Fitting a helical minibinder to an anti-sigma factor antagonist

This site asked a binder to do two kinds of chemistry at once. On the target, an anti-sigma factor antagonist from Actinokineospora, a largely nonpolar helical surface lay beside loops bearing acidic and aromatic side chains. A partner had to cover the greasy part while satisfying the polar groups at its edge. All structures and binding changes described here came from a computer model that evaluated predicted interfaces, and none was measured.

Target sequence: MSAEPARLVVSHLAAVDGGHTVVLDGELDYQTAPDFVAVLDEIPVDDGARVDLDLAAVPFCDSAGIAALVRAYQLVNKGQGKLRVVAMDPRVRRTLELTGLAQLFTQP

Starting binder, 71 residues: PLTPRERRVANLEEVAAILKELRAVSDPEARRRLGRRHIRRLRRNRRRFPPRALRAMISLVNFVADGGGLQ

In the starting model, the binder's first helix ran from the target's acidic loop residues, Glu27 and Asp29, to its Leu98 and Thr99. The binder's third helix lay along the target stretch from Ser63 to Gln74. Each candidate carried several substitutions in the binder and was compared with the current lead, initially the starting design.

1. Changing Ala16 to Gly and Phe63 to Tyr was computed to be unfavorable. In the first helix, Ala16 had rested against target Leu98 and Thr99, which glycine only grazed. In the third, Tyr63 kept the phenylalanine's contacts with target Val70, Gln74, Leu101 and Leu104. The cost may have come from losing a methyl group, loosening the helix or bringing a hydroxyl into mostly nonpolar surroundings.

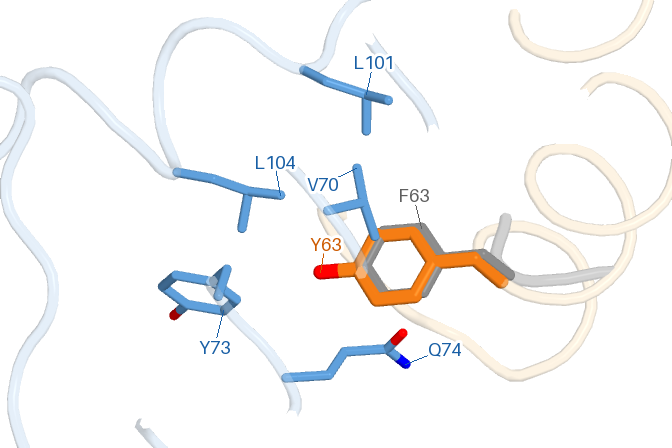
Phe63 to Tyr near target Val70, Gln74, Leu101 and Leu104, with the old side chain in gray, the new one in orange and target residues in blue. The close-ups each come from a single predicted structure, whose polar contacts are dashed; a bond that most other predictions lack is treated as absent in the text.

2. Arg5 to Ser, Leu12 to Ile and Leu60 to Met were together computed to be unfavorable. Serine gave up the arginine's salt bridge to target Glu27 and its contact with Phe60. Ile12 retained target Ser63 and Thr95 and added Asp62, while Met60, in the third helix, lost target Val70. Both an ion pair and a nonpolar contact were therefore missing.

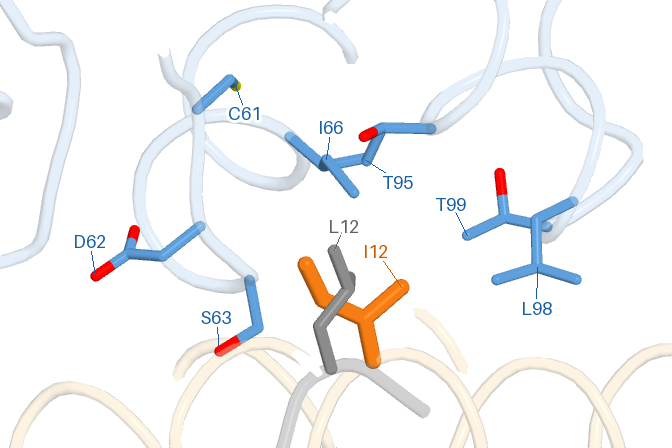
Leu12 to Ile beside target Asp62, Ser63 and Thr95.

3. A strongly unfavorable result was computed for Arg5 to Leu, Phe63 to Ser and Gln71 to Asp. The model could not place this candidate reliably, so its contacts were unknown. Leucine could not have kept the salt bridge to target Glu27, and serine was probably too small and polar to replace a ring against target Val70 and Leu104. Gln71, at the binder's tail, had touched target Gln103.

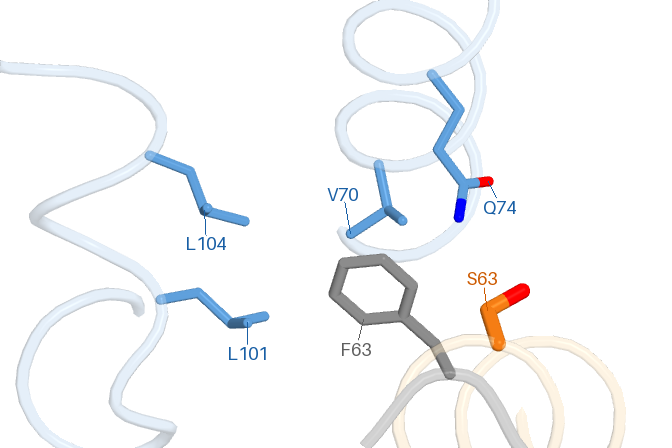
Phe63 to Ser, with target Val70, Gln74, Leu101 and Leu104.

4. The candidate with Arg8 to Trp, Val9 to Glu and Leu12 to Phe, all in the first helix, was computed to be highly unfavorable. Trp8 hydrogen-bonded to target Asp62 but lost the salt bridge to Asp29 and the contacts with Tyr30 and Phe60. Glu9 lost valine's light touch on target Phe60, and Phe12 exchanged target Ser63 for Ile66 and Thr99 while keeping Thr95. Two bulky rings may have fitted this stretch poorly.

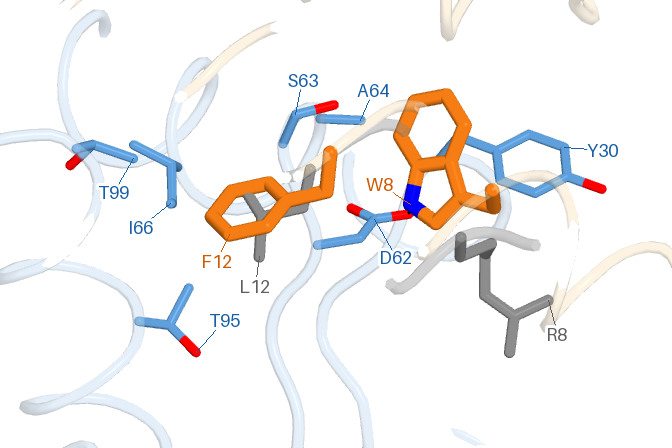
Leu12 to Phe and Arg8 to Trp among target Tyr30, Asp62, Ser63, Ile66 and Thr95.

5. Pairing Arg8 to Tyr with Leu12 to Gly was computed to be very unfavorable. Of the arginine's partners, Tyr8 retained only target Phe60, and Gly12 had no side chain to reach target Ser63 or Thr95. Binder Arg5 also came close to target Arg91, a potentially repulsive pairing. The first helix had apparently lost both polar and nonpolar support.

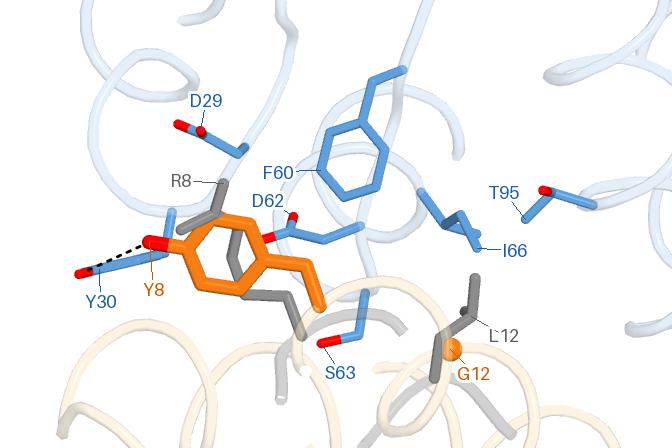
Arg8 to Tyr and Leu12 to Gly, with target Asp29, Phe60, Ser63 and Thr95.

6. Arg52 to Gln, Leu60 to His and Gln71 to Arg were computed to be markedly unfavorable, and no dependable binding geometry emerged. In the current lead, Arg52 of the third helix hydrogen-bonded to the backbone of target Tyr30, and Leu60 sat against target Ile66, Ala67 and Val70. A polar imidazole would plausibly suit that greasy patch poorly, although the three effects could not be separated.

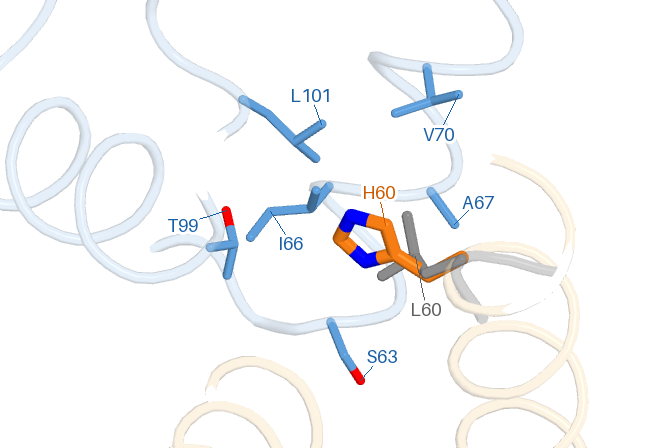
Leu60 to His near target Ile66, Ala67 and Val70.

7. Three third-helix substitutions, Arg52 to Tyr, Ala56 to Phe and Leu60 to Met, were computed to be strongly unfavorable. Tyr52 touched target Tyr30 but made no hydrogen bond to its backbone. Phe56 extended from target Ala64 to Ala67, and Met60 again missed target Val70. A large ring in place of alanine may have hindered the close approach of the two helices.

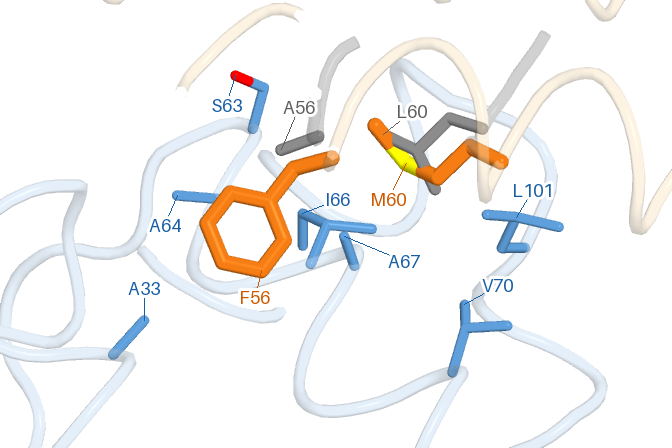
Leu60 to Met and Ala56 to Phe facing target Ala64, Ile66, Ala67 and Val70.

8. With Arg52 to His and Ala56 to Leu, the computed change was unfavorable. His52 lay against target Tyr30 and Pro34 without the backbone hydrogen bond. Leu56 reached target Ala67 as well as Ala64, while binder Phe63 lost target Leu101. The added contacts apparently did not make up for those lost.

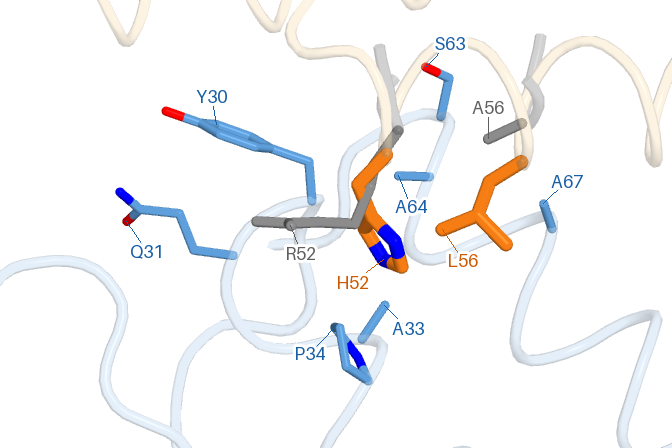
Ala56 to Leu and Arg52 to His, with target Tyr30, Pro34, Ala64 and Ala67.

9. Leu12 to Ser, Arg23 to His and Arg52 to Phe were computed to be deeply unfavorable. Ser12 hydrogen-bonded to the backbone of target Ser63 and touched Asp62, but left Thr95. In the first helix, His23 kept arginine's bond to the target Thr99 backbone and added one to Gly100. Phe52 could only lean on target Tyr30. The new hydrogen bonds seemingly could not offset losing the leucine's bulk and the Arg52 bond.

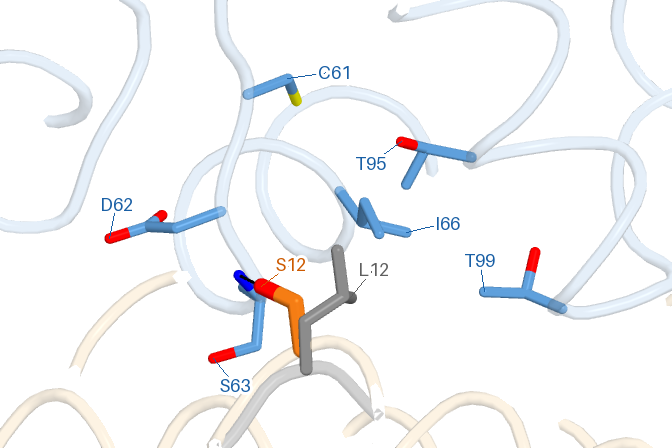
Leu12 to Ser beside target Asp62, Ser63 and Thr95.

10. Changing Asn11 to Asp and Pro50 to Thr was computed to be favorable. Position 11, in the first helix, had no lasting contact with the target before or after, and Thr50, in a loop, lost the proline's contact with target Tyr30. The contacts did not explain the gain. Both substitutions were carried forward in the new lead.

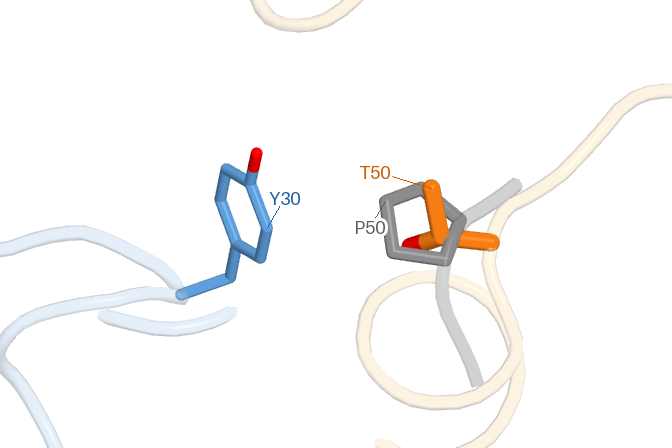
Pro50 to Thr, with target Tyr30.

11. For Leu12 to Phe, Arg23 to Lys and Leu60 to Met, the computed outcome was very unfavorable, and the binder's placement was uncertain. The current lead had used these positions to engage target Thr95, the Thr99 backbone and the patch around Val70, respectively. Phe12 and Met60 had each appeared in unfavorable candidates before, but never as the only substitution.

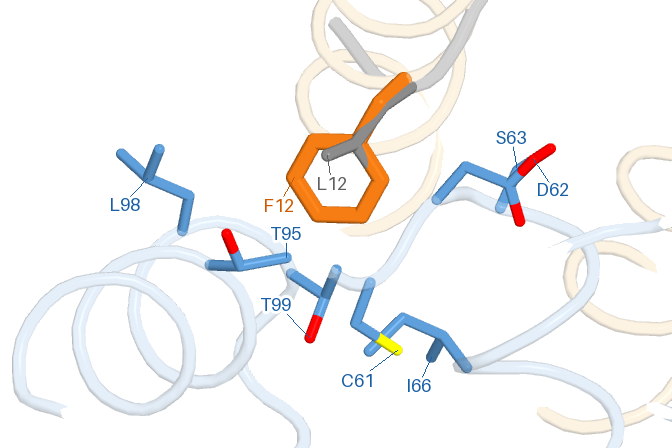
Leu12 to Phe near target Ser63, Ile66, Thr95 and Thr99.

12. Arg8 to Gln, Arg23 to Gln and Arg55 to Ala were computed to be strongly favorable. Arg8 had paired with target Asp29 but, in the current lead, also sat near the positive target Arg7. Neutral Gln8 hydrogen-bonded to target Asp29 and Asp62 and stayed against Tyr30 and Phe60. Gln23 bonded to the backbone of target Gly100 as well as Thr99, while position 55 remained off the interface. Elsewhere, binder Lys20 reached target Gly100, Phe63 lost target Leu101, and Arg5 now neighbored target Arg7. Amides may have satisfied these polar sites with less charge to bury, though no single substitution could be credited. This candidate became the current lead.

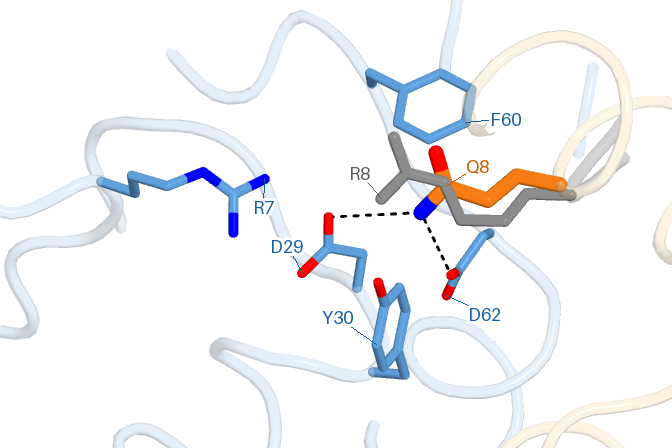
Arg8 to Gln among target Arg7, Asp29, Tyr30, Phe60 and Asp62.

13. A favorable change was computed for Lys20 to Arg, Ala53 to Ile and Leu70 to Gln. Arg20 kept the contact with target Gly100. In the third helix, Ala53 had only brushed target Ser63, whereas Ile53 met target Tyr30, as did binder Thr50. Gln70, in the tail, gave up a faint contact with target Gln103. Better coverage of the tyrosine ring was a plausible source of the gain, and all three substitutions joined the current lead.

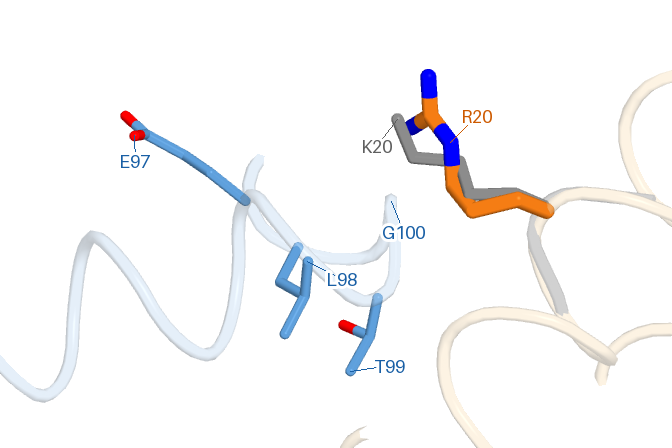
Lys20 to Arg beside target Leu98, Thr99 and Gly100.

14. Arg5 to Asn, Gln8 to Val and Thr50 to Met were computed to be highly unfavorable. Asn5 lost target Glu27 and Phe60. Val8 still touched target Phe60 and Asp62, but lost Tyr30 and both hydrogen bonds, while Met50 preserved its own contact with target Tyr30. Leaving the target's acidic groups without these partners probably outweighed removing the charge near its Arg7.

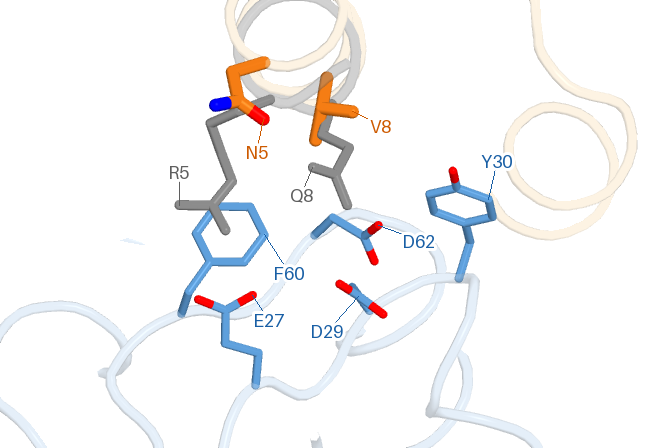
Gln8 to Val and Arg5 to Asn, with target Glu27, Asp29, Phe60 and Asp62.

15. The combination of Glu13 to Val, Ala56 to Ile and Phe63 to Leu was computed to be sharply unfavorable and yielded no trustworthy arrangement of the complex. Glu13 had scarcely reached target Leu98, so the other positions were likelier causes. Isoleucine may have crowded target Ala64, and leucine offered less surface than the ring that had spanned target Val70, Tyr73, Gln74 and Leu104.

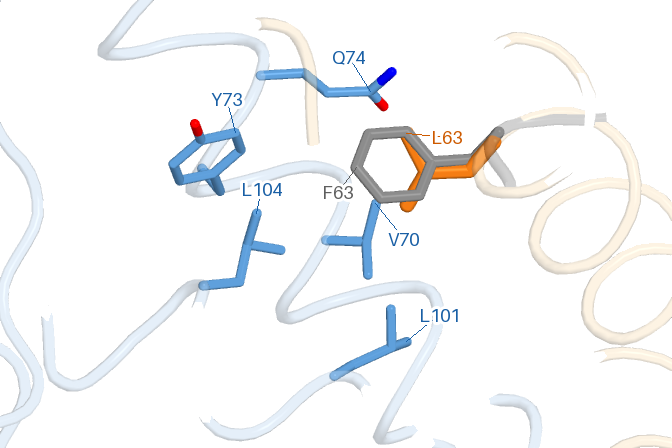
Phe63 to Leu, laid onto the earlier design's pose, with target Val70, Tyr73, Gln74 and Leu104.

16. Arg5 to Ile with Phe63 to Tyr was computed to be strongly unfavorable. Ile5 held neither target Glu27 nor Phe60, and Tyr63 lost target Tyr73 while retaining Val70, Gln74 and Leu104. As with the other replacements of Arg5, the missing salt bridge was a reasonable suspect, though the tyrosine may have shared the blame.

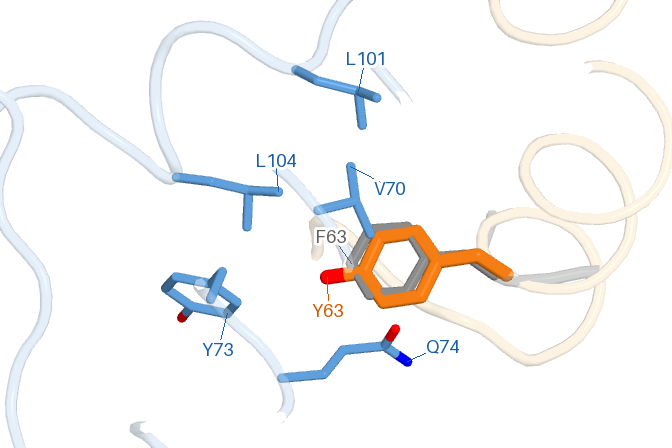
Phe63 to Tyr near target Val70, Tyr73, Gln74 and Leu104.

17. Glu13 to Trp, Ala16 to Met and Leu19 to Phe, along the first helix, were computed to be unfavorable. Trp13 found no stable partner. Met16 added target Thr95, Phe19 added target Leu101 to Thr99, and binder Arg52 reached target Pro34. However, binder Gln23 no longer nestled against target Gly100, and Thr50 left target Tyr30. The extra bulk may have shifted the binder, although this also took its Arg5 away from target Arg7.

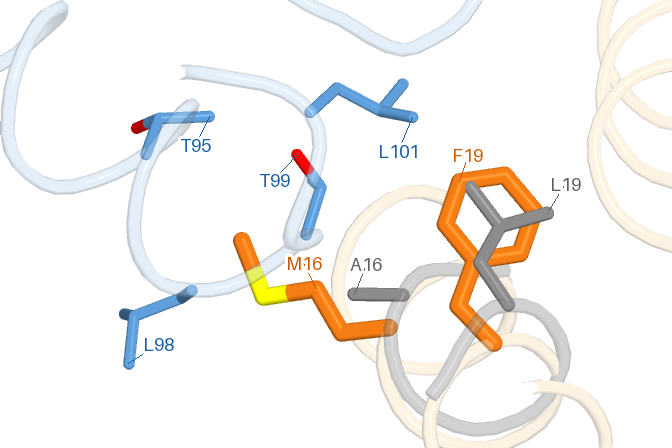
Ala16 to Met and Leu19 to Phe against target Thr95, Leu98, Thr99 and Leu101.

18. A large unfavorable change was computed for Arg5 to Leu, Ile53 to Tyr and Leu60 to Phe. The model did not settle on a credible complex. Besides removing the partner of target Glu27, this candidate put rings where aliphatic side chains had fitted against target Tyr30 and the Ile66, Ala67 and Val70 patch, possibly overfilling those sites.

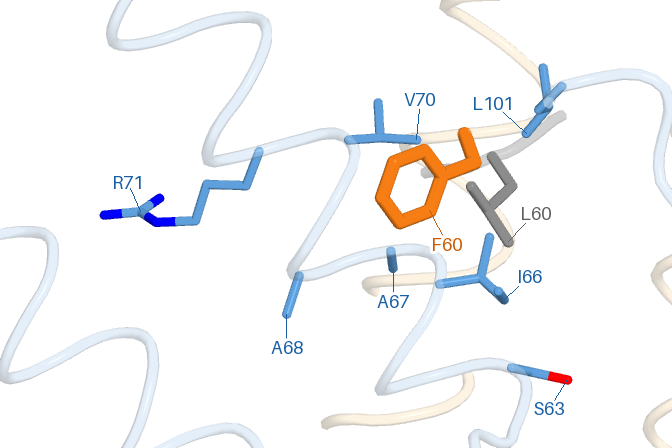
Leu60 to Phe, laid onto the earlier design's pose, with target Ile66, Ala67 and Val70.

19. Ala16 to Ile, Leu19 to Phe and Phe63 to Trp were computed to be unfavorable. Ile16 touched the same target residues as alanine, Leu98 and Thr99. Phe19 and Trp63 both reached target Leu101, but Trp63 lost target Tyr73 and Gln74, and binder Gln23 lost its snug contact with target Gly100. Larger side chains again seemed to trade contacts without improving the fit.

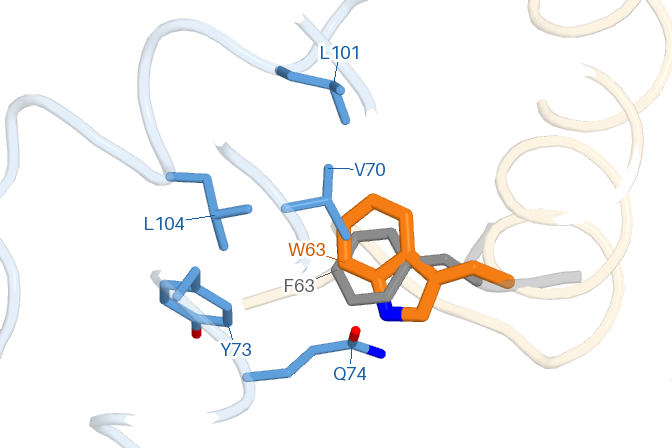
Phe63 to Trp among target Val70, Tyr73, Gln74, Leu101 and Leu104.

The best design overall was candidate 13, which had a confidently modelled interface and was computed to be far more favorable than the start. It carried Arg8 to Gln, Asn11 to Asp, Lys20 to Arg, Arg23 to Gln, Pro50 to Thr, Ala53 to Ile, Arg55 to Ala and Leu70 to Gln.

Final binder sequence: PLTPRERQVADLEEVAAILRELQAVSDPEARRRLGRRHIRRLRRNRRRFTPRILAAMISLVNFVADGGGQQ

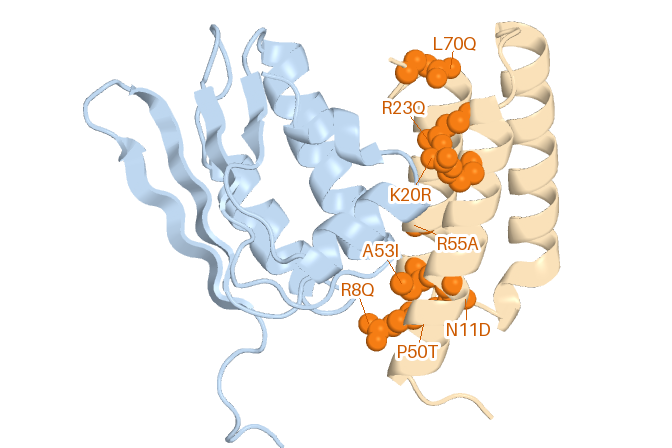
The whole final complex, with the target in pale blue, the binder in pale orange and the side chains that differ from the start as orange spheres.

Because substitutions always came in groups, the preferences at individual positions remained inferences. On the nonpolar surface, the predictions favored keeping the original fit: binder Leu60 against target Ile66, Ala67 and Val70, binder Phe63 against target Val70, Tyr73, Gln74 and Leu104, and binder Leu12 and Leu19 against target Thr95 and Thr99. They favored small alanines at binder positions 16 and 56, facing target Leu98 and Ala64.

Around that core, the predictions favored well-placed polar partners: binder Arg5 for target Glu27, a neutral amide at position 8 for target Asp29 and Asp62, and another at position 23 for the backbone of target Thr99 and Gly100. Target Tyr30 was best served by a backbone hydrogen bond from binder Arg52, with aliphatic Ile53 alongside. The predictions argued against removing Arg5 or Arg52, putting glycine or small polar residues in the nonpolar contacts, and adding bulk merely to touch more of the target.